Fitting a nanobody to bacterial phosphopantetheine adenylyltransferase

How can a binder cover exposed rings and hydrocarbon side chains while satisfying the charges and backbone groups among them? That is the problem at this helix-and-loop site on bacterial phosphopantetheine adenylyltransferase, an enzyme of coenzyme A synthesis. All structures and binding outcomes here are computed predictions, not measurements.

Target: MKRAVKAIYPGSFDPITNGHIYIAERAASIFDEVRVSVLVNSQKRSTFSVDERCSMAREALSYLPNVTVGHFQGLLVDYLRCEESRVIIRGLRAMSDFEYEFQMALMNRQLAPEIETFFIVTDPQYSYISSSVIRDIFQFGGSVHDVVPPGVFRRLRERFPPQTPQTPQRNPAGEQRKTEGGAP

Starting nanobody: QVQLVESGGGSVQAGGSLRLSCAASGVLSNILIMGWFRQAPGKQREFVAAIYVENGRTYYADSVKGRFTITRDNAKNTMYLQMDSLKPEDTAVYYCNAVKRLGPVLVEQYWGQGTQVTVSS

Modelled complex:
């Protein structure tokens, strides 16, 4: 009888993006269970609270029957042990991601030799997407509609209400014009 | 658009078996997942089983593992739920579900009309 394989997909997900959803969907088609796990870091200010990040992730991933969402604090390898998982999922967008992710994978293996990191290469259409870039683009009035789930877009609007760019704009001088004498 | 039609519901004594069918028609490209949900009187709709179309992997709610088997016939675009060792707690309306990808991460779900399963003790 084959043992079910549960994989952990950790990250800040602040917020979850279409790139993250792609990775989660790919992992869900491979592993028996995938737990998308929001990191709680008390030393770092996040844009969205842990509850908000989990809620956005649950909503965005609800169509996947074998995906659950949780959160954790502290060492990732301790979390995997508590969840009875031996598999870490990480996404790769670019070579610069690989160097950092490789270092983290080596460290995690040293701390917990039974745990393996599986890398999933992102689709090229998502290679430029990160939560921080999306937050920056949105705050400056750029459109992110095509790169985040609708529920995330809604929460971005709530968190960063639309702000009209500060451009010179005349008061409605057209309404204040009296009349133009015409006629001879 | 996708239309889903369930069949095979009925009444059976506890310990018996039933086989539900879900025939899919319409524009069937890009269906990712097909599955079954159920709703008992006074309760919320709950997940029963699902199958990934691409690779055939299956998933089950804990309450039905080992008793129910989901399968799919690609040629007939039909999904089945074999329900064995039925219990009175399995009494519910069973709904067929399909998840279709419309865009990069845009999905749409389709539901059948439901078929009644009644398990008497």
């Amino acid at each position: 009888m084959k043992r079910a394989v549960k994989a952990i997909y950790p990250g800040s997900f602040d917020p979850i993006t279409n790139g993250h959803i792609y990775i989660a969907e790919r992992a869900a088609s491979i592993f028996d269970e995938v737990r998308v796990s929001v990191l709680v870091n008390s030393q770092k200010r996040s844009t969205f609270s842990v509850d908000e990040r989990c809620s956005m992730a649950r909503e965005a991933l609800s169509y996947l029957p074998n995906v659950t969402v949780g959160h954790f604090q502290g060492l990732l390898v301790d979390y995997l042990r508590c969840e009875e998982s031996r598999v870490i999922i990480r996404g790769l967008r670019a070579m610069s991601d690989f160097e950092y992710e490789f270092q983290m994978a080596l460290m995690n293996r040293q701390l917990a030799p039974e745990i393996e990191t599986f890398f999933i290469v992102t689709d090229p259409q998502y290679s430029y997407i990160s939560s921080s870039v999306i937050r920056d683009i949105f705050q400056f009035g750029g459109s992110v509609h095509d790169v985040v789930p609708p529920g995330v877009f809604r929460r971005l609007r709530e968190r960063f209400p639309p702000q009209t760019p500060q451009t010179p704009q005349r008061n409605p001088a057209g309404e204040q014009r009296k009349t133009e004498g015409g006629a001879p | 658009q996708v239309q889903l039609v369930e069949s095979g519901g009925g009444s059976v004594q506890a310990g018996g078996s039933l086989r539900l069918s879900c025939a899919a028609s319409g524009v069937l490209s890009n269906i990712l997942i097909m599955g079954w949900f159920r709703q008992a009187p006074g309760k919320q709709r709950e997940f029963v089983a699902a199958i990934y179309v691409e690779n055939g992997r299956t998933y089950y709610a804990d309450s039905v593992k080992g008793r129910f088997t989901i399968t799919r016939d690609n040629a007939k675009n039909t999904m089945y739920l074999q329900m064995d060792s039925l219990k009175p707690e399995d009494t519910a309306v069973y709904y067929c579900n399909a998840v279709k990808r419309l865009g990069p991460v845009l999905v749409e779900q389709y539901w059948g009309q439901g078929t009644q399963v009644t398990v008497s003790s």

Numbering is sequential along each chain, not an antibody scheme. Each round edits the working design, the best nanobody so far.

Round 1. In the binder's CDR3 loop, Val105 rests against target Asn18 and Ile21. What does Val105Pro do?

Result: It is predicted to improve binding and is kept. Proline lies against target Asn18 and Tyr126, and may fit this loop better than branched valine.

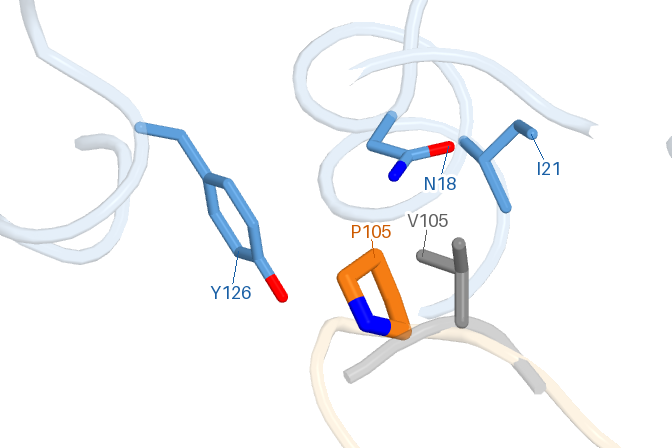
Val105Pro, with the old side chain gray, the new one orange, and target Asn18, Ile21 and Tyr126 blue. In every panel, a dashed line is a polar contact in that particular model; a bond that most other predictions lack is treated as absent in the text.

Round 2. Binder Leu106, also in CDR3, touches target Pro150. How does Leu106Ser fare?

Result: Predicted binding is about the same, so leucine stays. Serine has no lasting contact, while the backbone of binder Pro104 gains a hydrogen bond to target Tyr126. The leucine contact seems dispensable, or its loss is offset.

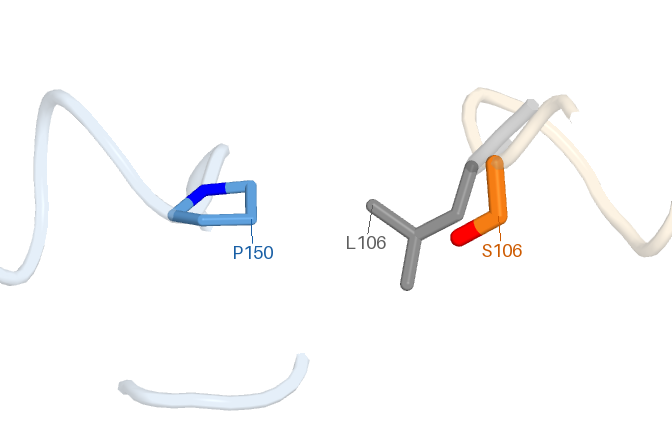
Leu106Ser beside target Pro150.

Round 3. Binder Pro105 meets target Asn18 and Tyr126. What follows from Pro105Ser?

Result: The modelled interaction hardly changes, and proline stays. Serine touches and hydrogen-bonds to target Asn18, suggesting that the proline ring is not essential.

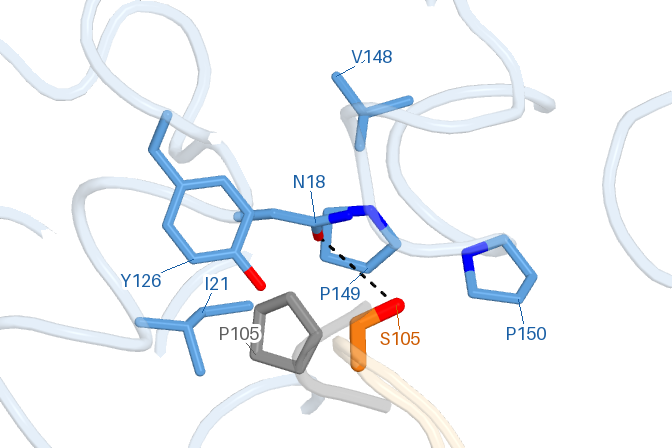
Pro105Ser with target Asn18, Ile21, Tyr126 and Pro149.

Round 4. In CDR2, binder Arg57 forms a salt bridge with target Asp32 and a hydrogen bond to the backbone of target Ile30. What does Arg57Trp do?

Result: It is predicted to impair binding and is dropped. Tryptophan trades those bonds for packing against target Ile30 and Phe31. Binder Tyr52 and Tyr59 shift their contacts, both losing target Ala28, so the bulky ring may displace its neighbours.

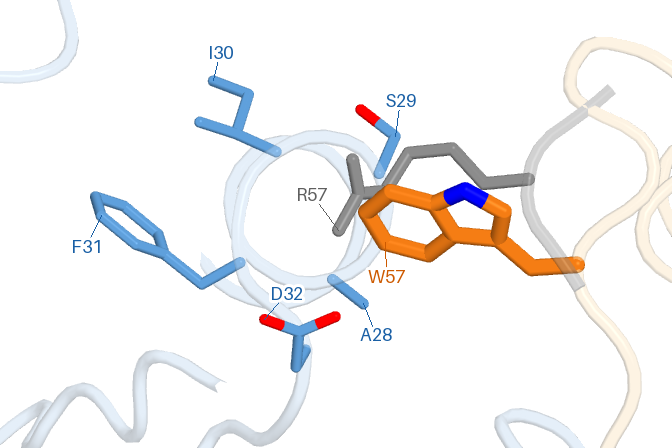
Arg57Trp along target Ala28 through Asp32.

Round 5. Binder Tyr59 in CDR2 hydrogen-bonds to the target backbone at Ala28 and Phe31 and touches target Asp32 and Asn66. With binder Arg57 still holding target Ile30 and Asp32, what does Arg57Trp + Tyr59Thr do?

Result: The modelled interaction gets weaker, and the pair is discarded. Tryptophan spreads over target Ser29 through Asp32, while threonine touches only Asn66. The added packing apparently fails to repay what is lost.

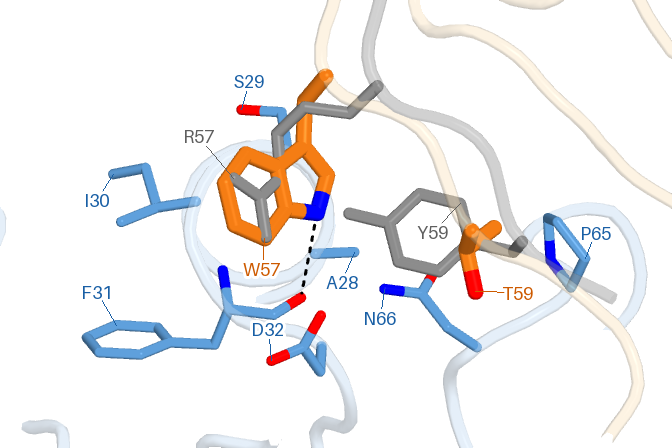
Arg57Trp + Tyr59Thr with target Ala28 through Asp32, Pro65 and Asn66.

Round 6. Binder Ala50 in CDR2 sits against target Pro65. What happens with Ala50Arg?

Result: Predicted binding is greatly impaired, and alanine stays. No reliable bound arrangement emerges. A long, charged side chain probably cannot fit where the methyl group sat.

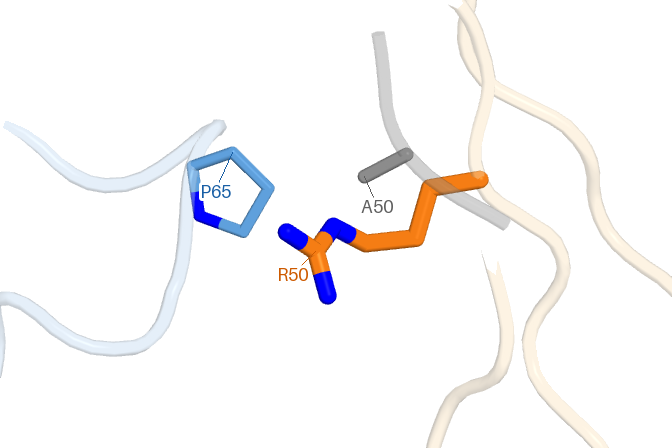
Ala50Arg beside target Pro65.

Round 7. Binder Ile33 in CDR1 touches target Leu64, and binder Arg57 bonds to target Ile30 and Asp32. How does Ile33Met + Arg57Trp fare?

Result: The modelled interaction gets far weaker, the nanobody cannot be placed with confidence, and both edits are dropped. Tryptophan alone cost less, so methionine probably adds harm, at least in this pairing.

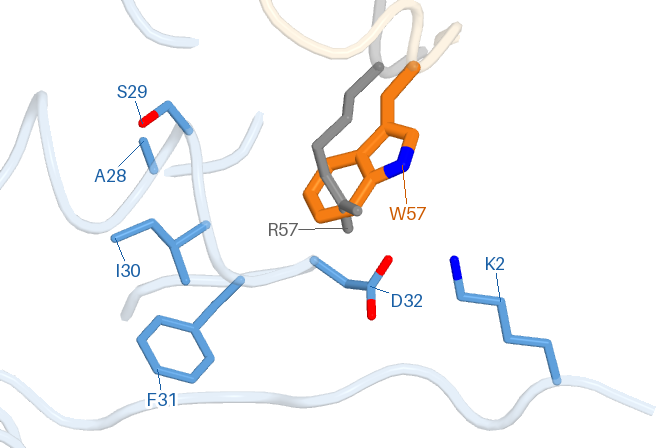
Arg57Trp with target Lys2 and Ala28 through Asp32.

Round 8. Binder Arg101 in CDR3 makes a salt bridge with target Glu25. What does Arg101Tyr do?

Result: It is predicted to impair binding severely, so arginine stays. There is no trustworthy complex to inspect, but neutral tyrosine cannot replace the charge pair, a likely cause.

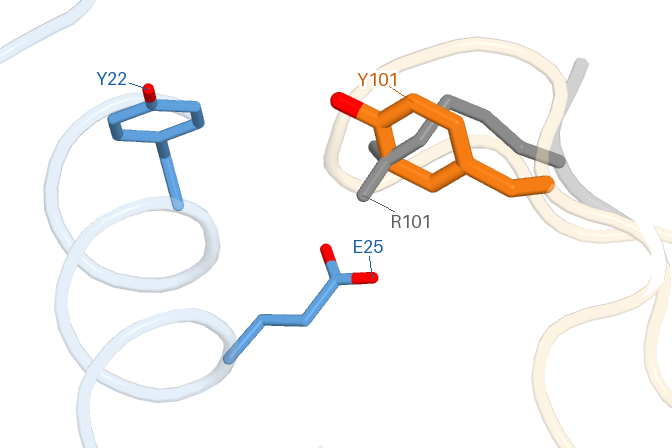
Arg101Tyr near target Tyr22 and Glu25.

Round 9. Binder Tyr59 still reaches target Ala28, Phe31, Asp32 and Asn66. What does Tyr59Thr do alone?

Result: The modelled interaction gets stronger, and the edit is kept. Threonine meets target Pro65 and Asn66, while binder Tyr52 gains packing with target Asn66 and binder Arg57 with target Phe31. The smaller residue may let CDR2 settle closer. This points to tryptophan as the liability in round 5.

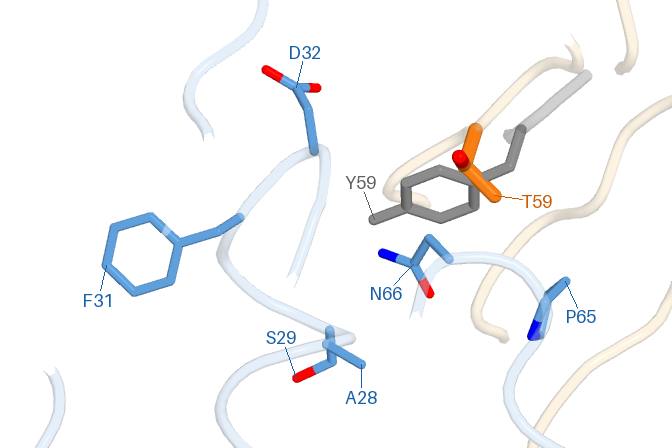
Tyr59Thr among target Ala28, Phe31, Asp32, Pro65 and Asn66.

Round 10. Binder Ile33 now only grazes target Tyr63, Leu64 and Pro65, and binder Gln109 in CDR3 brushes that same tyrosine. What comes of Ile33Phe + Gln109His?

Result: The pair is predicted to impair binding and is dropped. Phenylalanine lies against target Tyr63 and Pro65, binder Leu32 also reaches that tyrosine, and histidine stays peripheral. These contacts do not explain the loss.

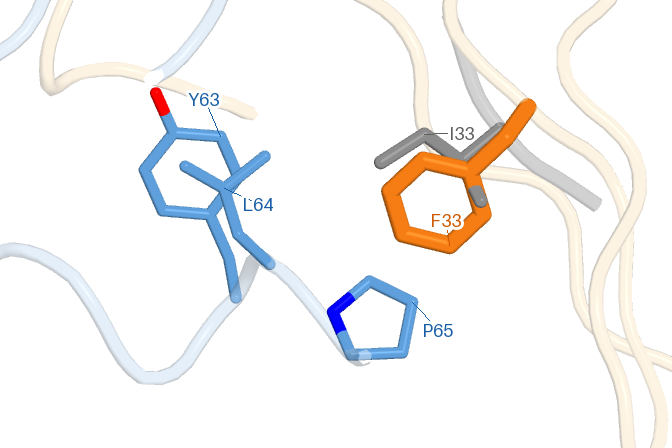
Ile33Phe beside target Tyr63, Leu64 and Pro65.

Round 11. Binder Arg57 lies along target Ser29 to Phe31 with its hydrogen bond and salt bridge intact, and binder Pro105 touches target Asn18. How does Arg57Ile + Pro105Leu fare?

Result: The modelled interaction gets much weaker, and neither edit is kept. Isoleucine retains only target Ile30, while leucine touches target Asn18 and Tyr126. Lost polar bonds or added CDR3 bulk could be responsible.

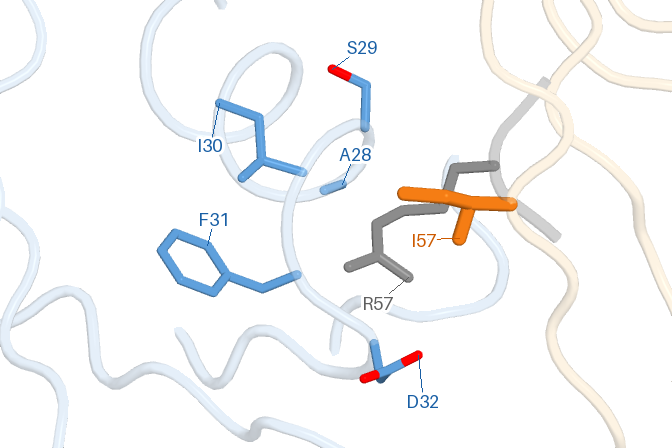
Arg57Ile along target Ala28 through Asp32.

Round 12. Binder Asn55 in CDR2 hydrogen-bonds to the backbone of target Ser29, and binder Arg101 pairs with target Glu25. What does Asn55His + Arg101Tyr do?

Result: Predicted binding falls sharply, with no dependable placement, and the pair is dropped. Arg101Tyr alone did likewise, so this reveals little about the histidine.

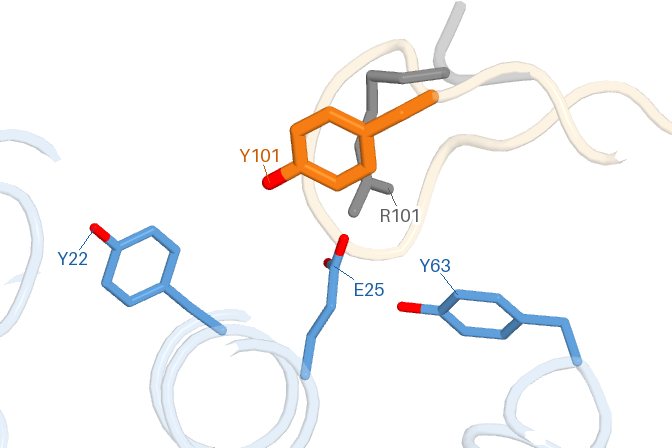
Arg101Tyr with target Tyr22, Glu25 and Tyr63.

Round 13. Binder Arg57 still covers target Ser29 to Phe31 and pairs with target Asp32. What happens with Arg57His?

Result: It is predicted to improve binding and joins the working design. Histidine keeps the packing and hydrogen-bonds to the target backbone at Phe31 instead of Ile30, while binder Tyr52 gains target Leu64. The salt bridge thus seems optional, and a compact polar ring may suit this stretch better than tryptophan.

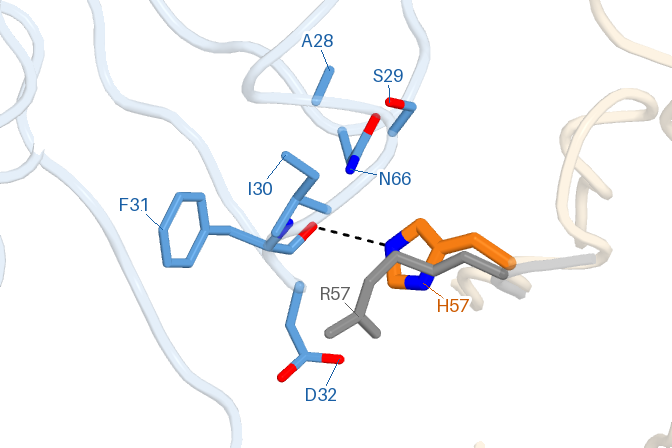
Arg57His with target Ala28 through Asp32 and Asn66.

Round 14. Binder Arg101 remains paired with target Glu25. What does Arg101Tyr do in this working design?

Result: The modelled interaction again gets far weaker, and arginine stays. Tyrosine merely skims target Tyr126. New contacts from binder Pro104 and Pro105 to target Tyr126 and Pro149, respectively, apparently cannot replace the salt bridge.

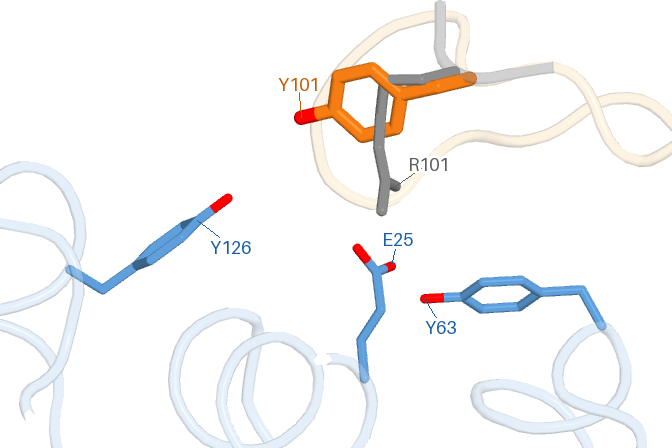
Arg101Tyr with target Glu25, Tyr63 and Tyr126.

Round 15. Binder Pro105 now rests against target Asn18 and Ile21. What does Pro105Ala do?

Result: Predicted binding is essentially unchanged, and proline is retained. Alanine touches only target Asn18, and binder Ala50 loses contact with target Pro65. As with serine, a small residue appears sufficient.

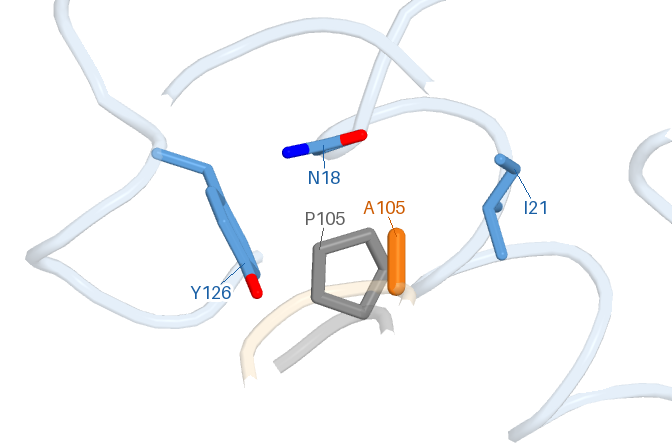
Pro105Ala near target Asn18, Ile21 and Tyr126.

Round 16. In CDR3, binder Pro104 only brushes target Tyr126, as binder Gln109 does target Tyr63. How does Pro104Ile + Gln109Val fare?

Result: The modelled interaction gets stronger, and both edits are kept. Isoleucine nestles among target Asn18, Ile21, Tyr22 and Tyr126, while valine has no lasting contact. Binder Arg101 adds packing and a hydrogen bond with target Tyr63. Filling a largely hydrophobic patch is a plausible cause, but neither edit is tested alone.

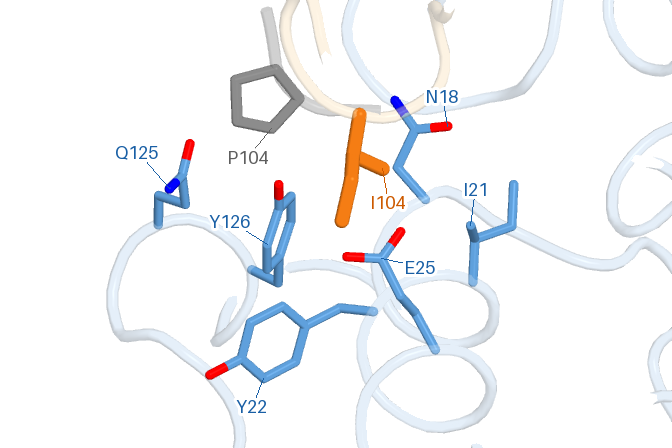
Pro104Ile among target Asn18, Ile21, Tyr22 and Tyr126.

Round 17. Binder Asn55 bonds to the backbone of target Ser29, and binder Pro105 touches target Asn18 and Pro149. What does Asn55Leu + Pro105Asp do?

Result: The pair is predicted to impair binding greatly and is dropped. Both new side chains make only glancing contact, and binder Leu32 and Thr59 lose contacts too. Leucine's side chain cannot hydrogen-bond, and aspartate brings charge near nonpolar target Val148 and Pro150, so either may contribute.

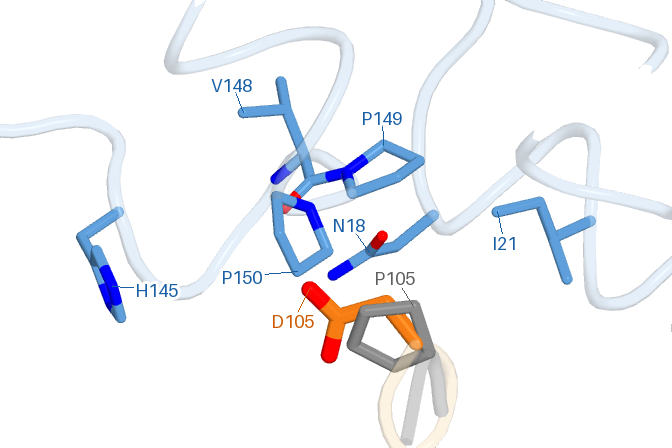
Pro105Asp near target Asn18, His145, Val148 and Pro150.

The best design overall comes from round 16 and carries Arg57His + Tyr59Thr + Pro104Ile + Val105Pro + Gln109Val. It is predicted to bind far better than the start, with a confidently modelled interface.

Final nanobody: QVQLVESGGGSVQAGGSLRLSCAASGVLSNILIMGWFRQAPGKQREFVAAIYVENGHTTYADSVKGRFTITRDNAKNTMYLQMDSLKPEDTAVYYCNAVKRLGIPLVEVYWGQGTQVTVSS

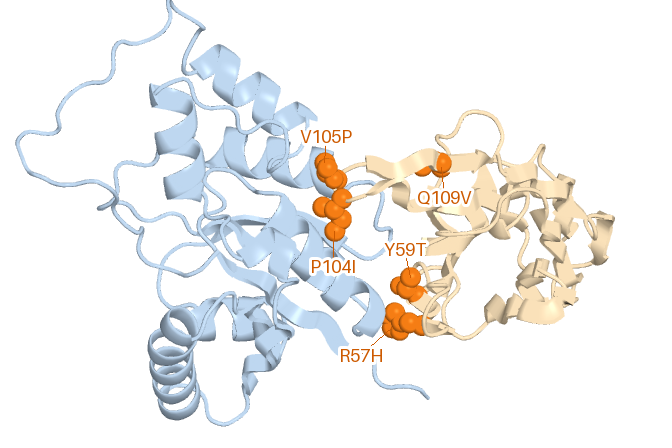
The final complex, with the target pale blue, the binder pale orange and side chains changed from the start as orange spheres.

The predictions favor a binder that keeps Arg101 against target Glu25 and surrounds target Tyr63 to Pro65 with nonpolar Leu32, Ile33, Phe47, Val99 and Val107. Along target Ala28 to Asp32 and Asn66, they favor the binder's aromatic Tyr52 beside compact hydrogen-bonding Asn55, His57 and Thr59. Near target Asn18, they favor proline or a small neutral residue at binder position 105, and probably hydrophobic isoleucine at 104.

In the binder, they disfavor trading away the charge at 101, arginine at 50 and tryptophan at 57. Methionine or phenylalanine at 33, leucine at 55, isoleucine at 57, and leucine or aspartate at 105 also warrant caution, though that evidence comes only from paired edits.